# Designing a minibinder against a Streptomyces helicase-associated domain

The starting design is a 94-residue minibinder that rests its second and third helices against a helicase-associated domain-containing protein from Streptomyces. The target shown may be just one domain of that protein.

Target sequence: MAWHGRGALATARQFHSREGHLRPPRKHIEVVDGEEIKLGAFLDSSRRRAAKLSPERRAVLDELGIRW

Starting design: SRGRRRIRRLYREAVREFRIAERVLEEIKREKDAERADELRRESGRRLARLWDLISEIVALDPRLRPYEDEVLDKYDEKYGEAYEAVARIRRRQ

Co-folded model of the target and the binder:
């Protein structure tokens, strides 16, 4: 039941490894283990609400190489 | 001013990245090998991502340009989708 946090971060990691960036289209859906994750929407929301992210979530995205 | 000069520089860089992405997209369409085409798709995607980063920086320097960013992102979405479709067409021909 961690579909907003853990699933999306693992999915961001997969996308970054393959594509070399974390700027998927806003409507992009990424599949991890047969599950469709709205990665574009997740990253768009995270950027728009960056000031409200917990320090822990912010640090994980920073480690993944997100450009804000 | 310095702020205006920086925005103009970022804009020129953004236009350059977009033009490169367009050229790579056209090369995808001429490609016969699906794996090579997908490599080109990833390259065009990285160029479009840099375009987005540059536009985001411009809007941070002058928020009044945010409506312009939305127009650019629509073009970004279009080119990203075109690249994926171009690779898909090559795969279907195999």
């Amino acid at each position: 039941m961690a579909w907003h946090g853990r699933g999306a971060l693992a999915t961001a990691r997969q996308f970054h490894s393959r594509e070399g960036h974390l700027r998927p289209p806003r409507k992009h859906i990424e599949v991890v283990d047969g599950e469709e994750i709205k990665l574009g929407a997740f990253l768009d929301s995270s950027r728009r609400r960056a000031a409200k992210l917990s320090p822990e979530r912010r640090a994980v995205l920073d480690e993944l190489g997100i450009r804000w | 001013s310095r702020g205006r000069r920086r925005i103009r520089r970022l804009y020129r860089e953004a236009v350059r990245e977009f033009r490169i992405a367009e050229r790579v997209l056209e090369e995808i369409k001429r490609e016969k090998d699906a794996e090579r085409a997908d490599e080109l798709r990833r390259e065009s995607g990285r160029r479009l991502a840099r375009l987005w980063d540059l536009i985001s920086e411009i809007v941070a320097l002058d928020p009044r340009l945010r409506p312009y960013e939305d127009e650019v992102l629509d073009k970004y979405d279009e080119k990203y989708g075109e690249a994926y479709e171009a690779v898909a067409r090559i795969r279907r021909r195999q």

However plausible they look, all structures and binding effects here are computed, not measured.

On binder helix 2, R41 and R42 meet target E19, A49 lies against target H21 and R23, W52 against target R23 and R26, and D53 pairs with target R23 and R67. On helix 3, Y76 and Y80 cover target P25, while D74 and D77 form salt bridges with target R26. Each trial makes replacements in the parent sequence, meaning the best binder design so far.

## Trial 1: R41I/R42Q/S56N

Q: If R41I/R42Q/S56N is made, would you predict a stronger or weaker binder?

A: Much weaker, by prediction. In helix 2 of the parent sequence, R41 forms a salt bridge with target E19, R42 leans on that glutamate, and S56 grazes target R23 and W68. The variant cannot be placed reliably on the target. Removing positive charge near E19 may contribute, but the three effects cannot be separated.

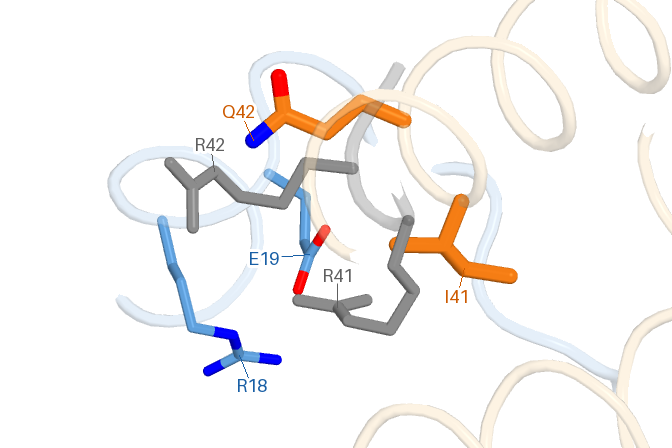
R42Q and R41I are shown near target R18 and E19, with old side chains gray, new ones orange and target residues blue. Throughout, dashed lines are the polar contacts of just the one model drawn; only those that persist from model to model count as bonds in the text.

## Trial 2: R41K/R42K/Y76F

Q: Would one expect R41K/R42K/Y76F to bind less well than the parent sequence?

A: Yes, far weaker binding is expected. The lysines keep the charge near target E19 but lack arginine's broad hydrogen-bonding group. On helix 3, Y76 hydrogen-bonds to the backbone of target R23, and phenylalanine lacks its hydroxyl. Each replacement looks conservative, yet together they leave no dependable binding arrangement.

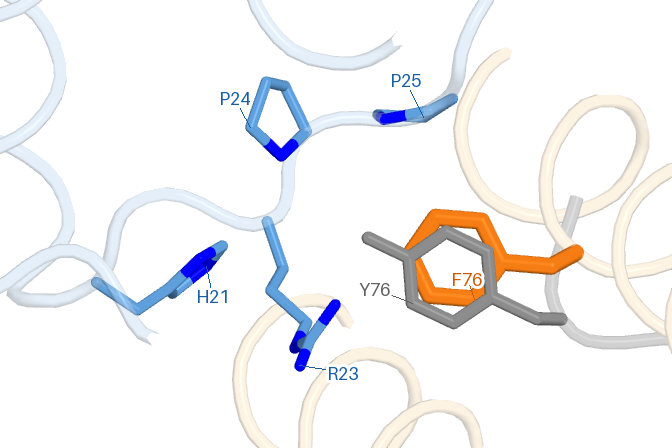
Y76F is shown with target H21, R23, P24 and P25.

## Trial 3: D74Y

Q: What is the expected binding outcome of D74Y relative to the parent sequence?

A: Likely impaired. D74 on helix 3 forms a salt bridge with target R26, whereas tyrosine finds no lasting contact. The neutral ring apparently offers nothing to make up for the lost charge pair.

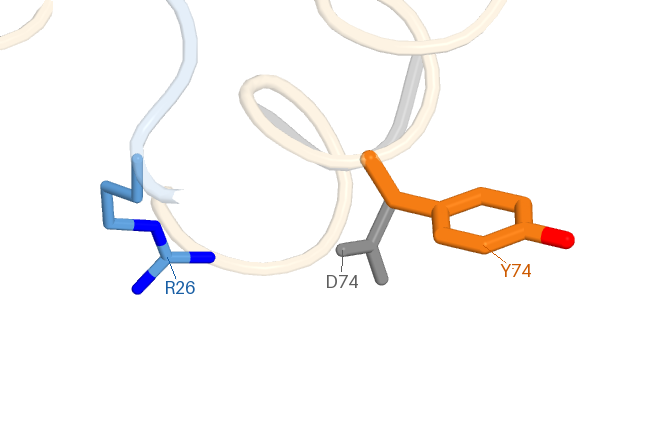
D74Y is shown with target R26.

## Trial 4: R42L

Q: In your view, is R42L expected to make the binder stick better to the target?

A: Yes, predicted binding improves, and R42L is carried forward. Leucine on helix 2 rests against target E19, as arginine did. Elsewhere, binder Y80 gains a hydrogen bond to E19, and binder D77 gains packing with target P25 and a hydrogen bond to the backbone of target R26. Binder A49, W52 and Y76 lose packing with target R23, R26 and P25, respectively. Leucine may allow a better seating while removing positive charge near target R18.

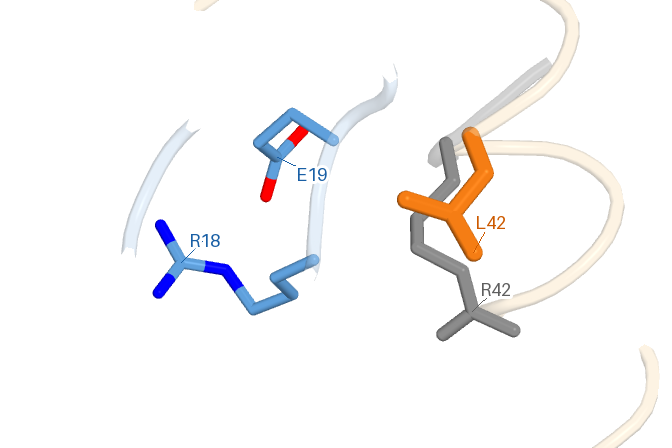
R42L is shown with target R18 and E19.

## Trial 5: D77N

Q: Does D77N leave predicted binding better or worse than in the parent sequence?

A: Far worse. D77 on helix 3 lies against target P25 and engages target R26 through both a salt bridge and a hydrogen bond to its backbone. Asparagine only brushes this loop. Since the two side chains are nearly the same size, the negative charge is probably what matters.

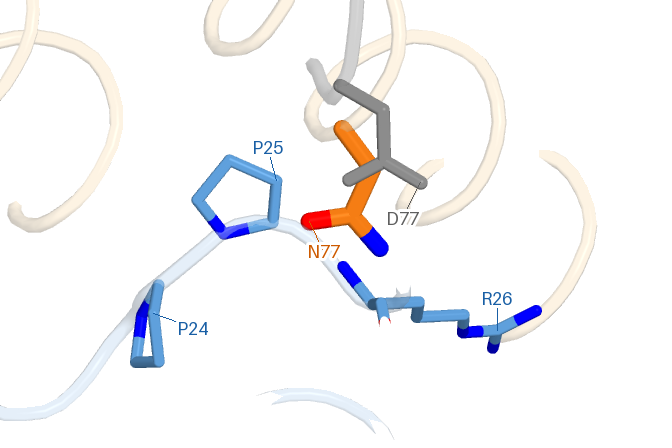
D77N is shown with target P24, P25 and R26.

## Trial 6: Y76K

Q: With Y76K in place, would you call the modelled binder stronger or weaker?

A: Much weaker in the model. Y76 on helix 3 hydrogen-bonds to the backbone of target R23, while the lysine variant has no convincing docked position. The cause could be the missing ring, the missing bond or a new positive charge beside an arginine-rich loop.

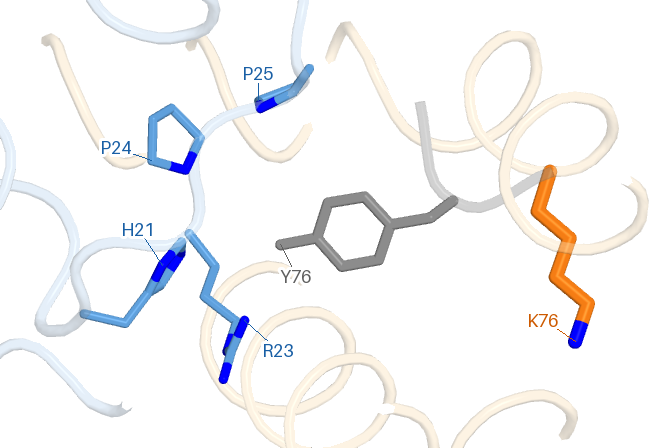
Y76K is laid onto the earlier design's pose beside target H21, R23, P24 and P25.

## Trial 7: D53K/D77S/Y80S

Q: Is D53K/D77S/Y80S expected to bind less well than the parent sequence?

A: Yes, predicted binding is much weaker. In the parent sequence, D53 on helix 2 pairs with target R23 and R67. On helix 3, D77 holds target R26, and Y80 hydrogen-bonds to target E19 and H21 while covering H21 and P25. The replacements reverse one charge, remove another and take away a ring, and no reliable complex emerges. Any of them could be responsible.

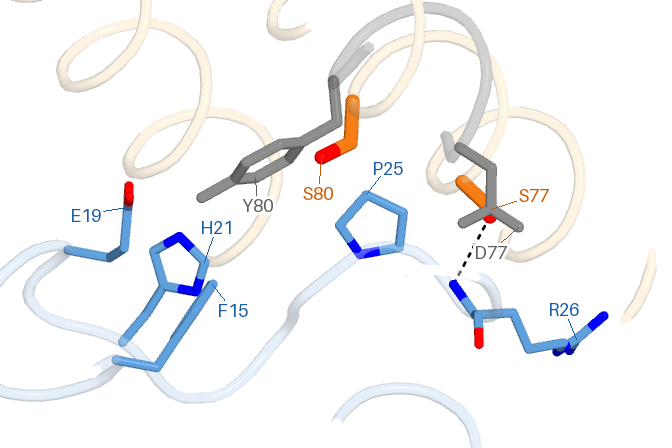
Y80S and D77S are shown with target F15, E19, H21, P25 and R26.

## Trial 8: S56V/D70E/G81E

Q: How is S56V/D70E/G81E expected to bind relative to the parent sequence?

A: Binding is predicted to improve, and all three replacements are carried forward. On helix 3, D70 hardly reaches target R26, but the longer E70 forms salt bridges with target R26 and R48. E81 lies against target P25, where glycine had no stable contact. On helix 2, V56 only skims target R23 and W68, as serine did. The glutamates offer a plausible explanation, although no replacement is tested alone.

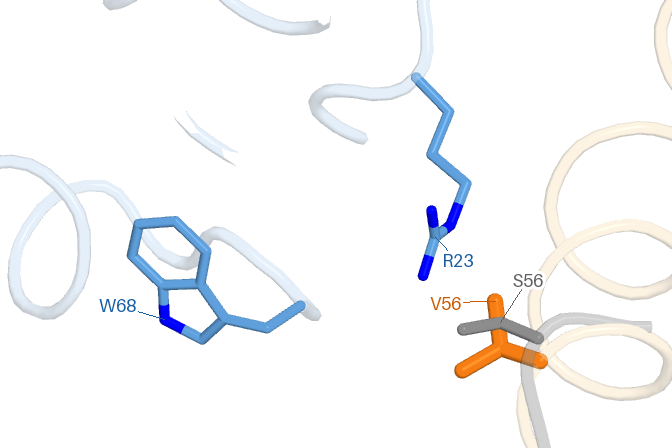
S56V is shown with target R23 and W68.

## Trial 9: E70A/D77S/E81Q

Q: Would you expect E70A/D77S/E81Q to help the binder hold the target?

A: No, predicted binding gets worse. Helix 3 loses three acids: A70 and Q81 make no persistent contact, and S77 merely grazes target P25. Binder D74 also loses its salt bridge to target R26, and binder Y80 its hydrogen bonds to target E19 and H21. This suggests that the acids, as a group, help position their neighbours.

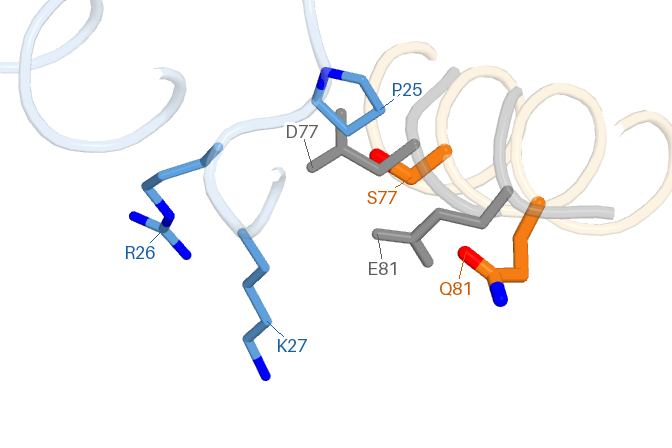
D77S and E81Q are shown with target P25, R26 and K27.

## Trial 10: L42R/W52F/D77E

Q: Is predicted binding better or worse after L42R/W52F/D77E?

A: Worse. On helix 2, R42 lies against target R18 as well as E19, and F52 keeps tryptophan's contact with target R23. On helix 3, E77 preserves aspartate's bonds to target R26. However, binder Y80 and Y84 lose hydrogen bonds to target E19 and R18, respectively, and binder E81 leaves target P25. Undoing R42L plausibly contributes, given trial 4, but the other replacements may also matter.

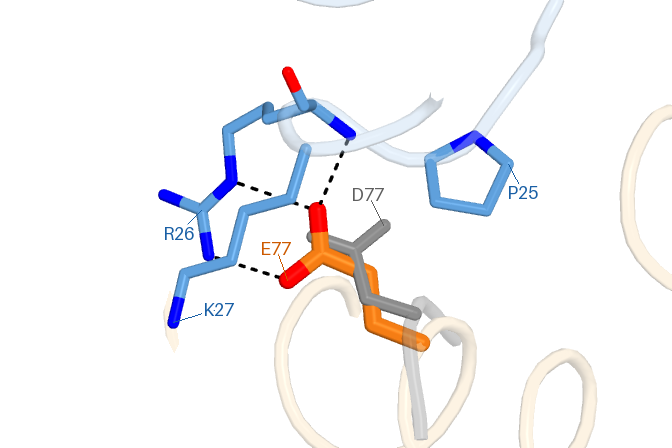
D77E is shown with target P25, R26 and K27.

## Trial 11: L51A

Q: If L51A is made, would you predict a stronger or weaker binder?

A: Stronger, by prediction, so L51A joins the parent sequence. Neither leucine nor alanine at this helix 2 position makes sustained contact with the target. Its neighbour W52 regains packing against target R26, while binder Y76 loses its hydrogen bond to the backbone of target R23. A smaller side chain may let the helices settle differently, but the contacts do not clearly explain the gain.

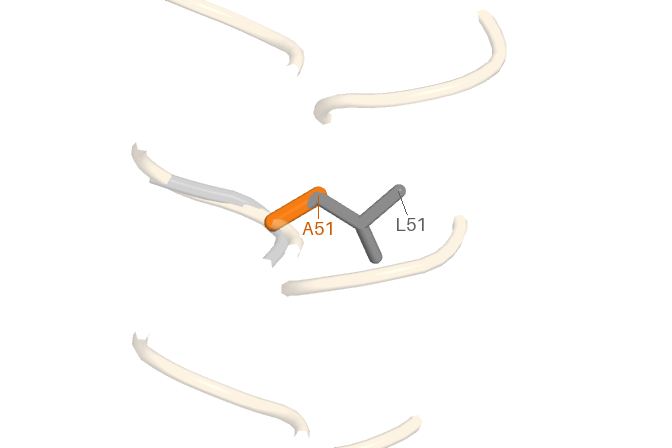
L51A is shown with no target residue close enough to be drawn.

## Trial 12: R41K/A49H/E70V

Q: Would one expect R41K/A49H/E70V to bind less well than the parent sequence?

A: Yes, far weaker binding is expected, with no trustworthy placement on the target. On helix 2, lysine alters the salt-bridge partner of target E19, and histidine adds bulk where A49 fits against target H21. On helix 3, valine cannot reproduce the salt bridges from E70 to target R26 and R48. Crowding and lost charge pairing are both possible causes.

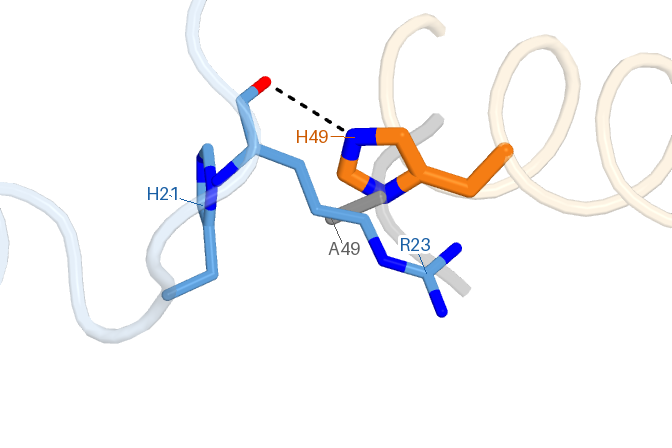
A49H is shown with target H21 and R23.

## Trial 13: L73D

Q: What binding outcome is expected for L73D relative to the parent sequence?

A: Likely impaired. L73 on helix 3 hydrogen-bonds through its backbone to target R26, whereas aspartate forms a salt bridge with target R23. Binder D53 loses its own bridge to R23, and binder E70 and W52 lose their hold on R26. W52 gains packing with target R47 and R67, and binder V56 with R67. The added acid seems to compete with existing pairings and rearrange the interface.

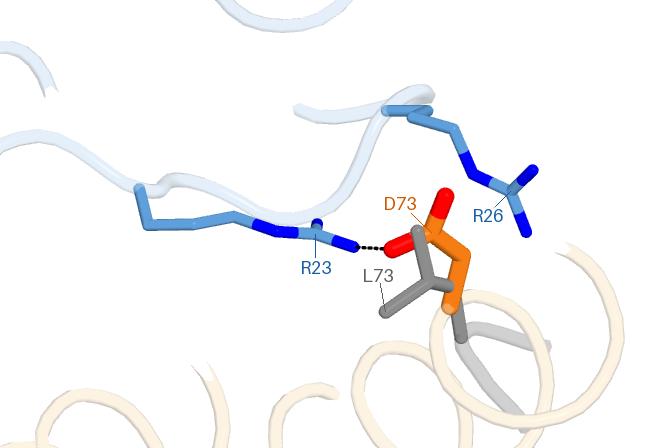
L73D is shown with target R23 and R26.

## Trial 14: L73F

Q: In your view, is L73F expected to make the binder stick better?

A: No, predicted binding is far worse. Phenylalanine has only a glancing contact with target R26, and the backbone hydrogen bond is gone. The side chain is still hydrophobic, so its larger, rigid shape may be what keeps helix 3 from seating.

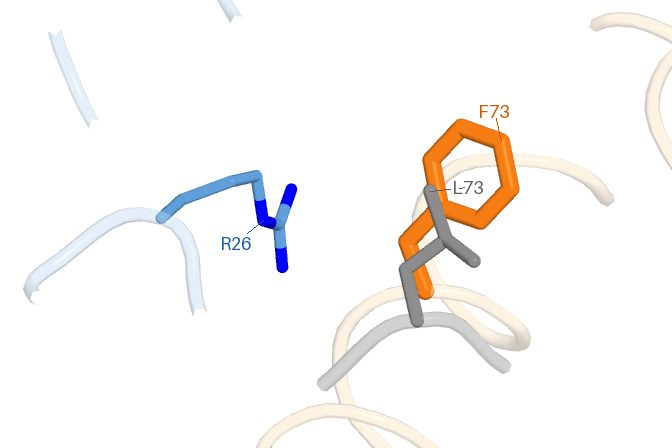
L73F is shown with target R26.

## Trial 15: L73I

Q: Does L73I leave predicted binding better or worse than in the parent sequence?

A: Neither; predicted binding looks about equal, and L73 stays. Isoleucine rests against target R26 in place of leucine's backbone hydrogen bond. Together with the aspartate and phenylalanine results, this suggests that a medium-sized aliphatic side chain matters more here than that particular bond.

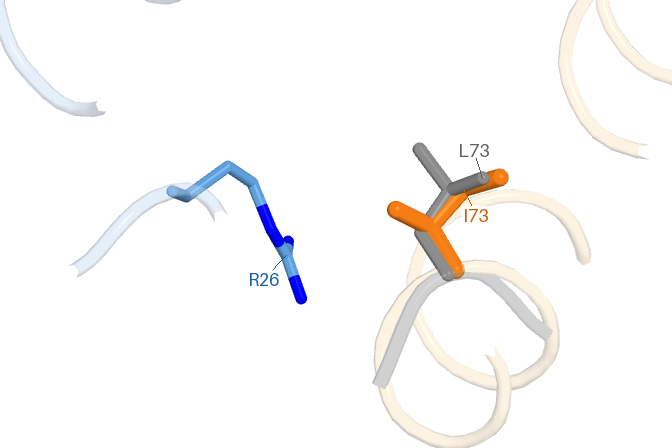
L73I is shown with target R26.

## Trial 16: R46F

Q: With R46F in place, would you call the modelled binder stronger or weaker?

A: Much weaker in the model. R46 on helix 2 lightly touches target E19 and H21, and phenylalanine only brushes H21. Elsewhere, binder W52 loses its packing with target R26, and binder Y80 its hydrogen bond to target E19. The local contacts do not explain so large a drop, which may be an indirect effect.

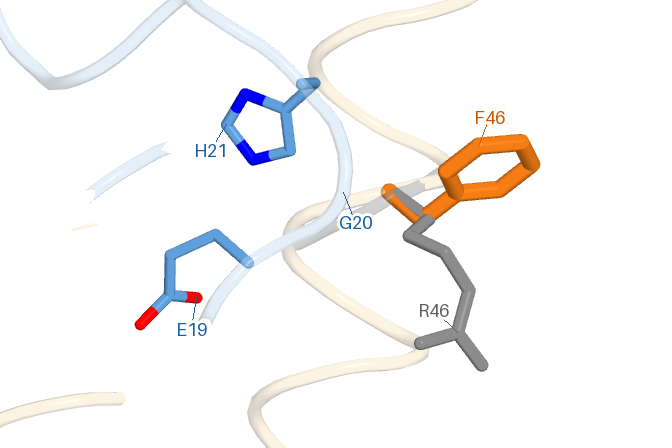
R46F is shown with target E19, G20 and H21.

## The final design and what the target wants

The best design comes from trial 11 and carries R42L/L51A/S56V/D70E/G81E. It is predicted to bind far better than the starting design, with a confidently modelled interface.

Final sequence: SRGRRRIRRLYREAVREFRIAERVLEEIKREKDAERADELRLESGRRLARAWDLIVEIVALDPRLRPYEEEVLDKYDEKYEEAYEAVARIRRRQ

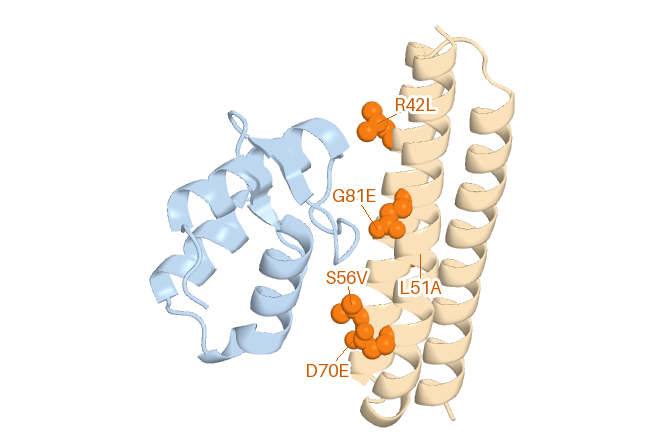
The final complex is shown with the target pale blue, the binder pale orange and side chains that differ from the start as orange spheres.

The predictions favor an acidic face on binder helix 3, with E70, D74 and D77 surrounding target R26 and E70 also reaching target R48. Single replacements support the acids at 74 and 77, while E70 and E81 are supported only in combination. The same helix favors leucine or isoleucine at 73, and the best design keeps tyrosines at 76 and 80, with Y80 spanning target E19, H21 and P25.

On helix 2, the predictions favor leucine at 42, against target E19, and alanine at 51, away from direct contact. The best design also keeps R46, pairs R41 with target E19, fits the small A49 against target H21, and sets W52 and D53 against target R23, although only R46 among these is tested alone.

The predictions argue against neutralizing the acids around target R26, placing lysine at binder position 76, or putting phenylalanine at 46 or 73. Negative charge also needs careful placement: aspartate at 73 gains a salt bridge yet lowers predicted binding.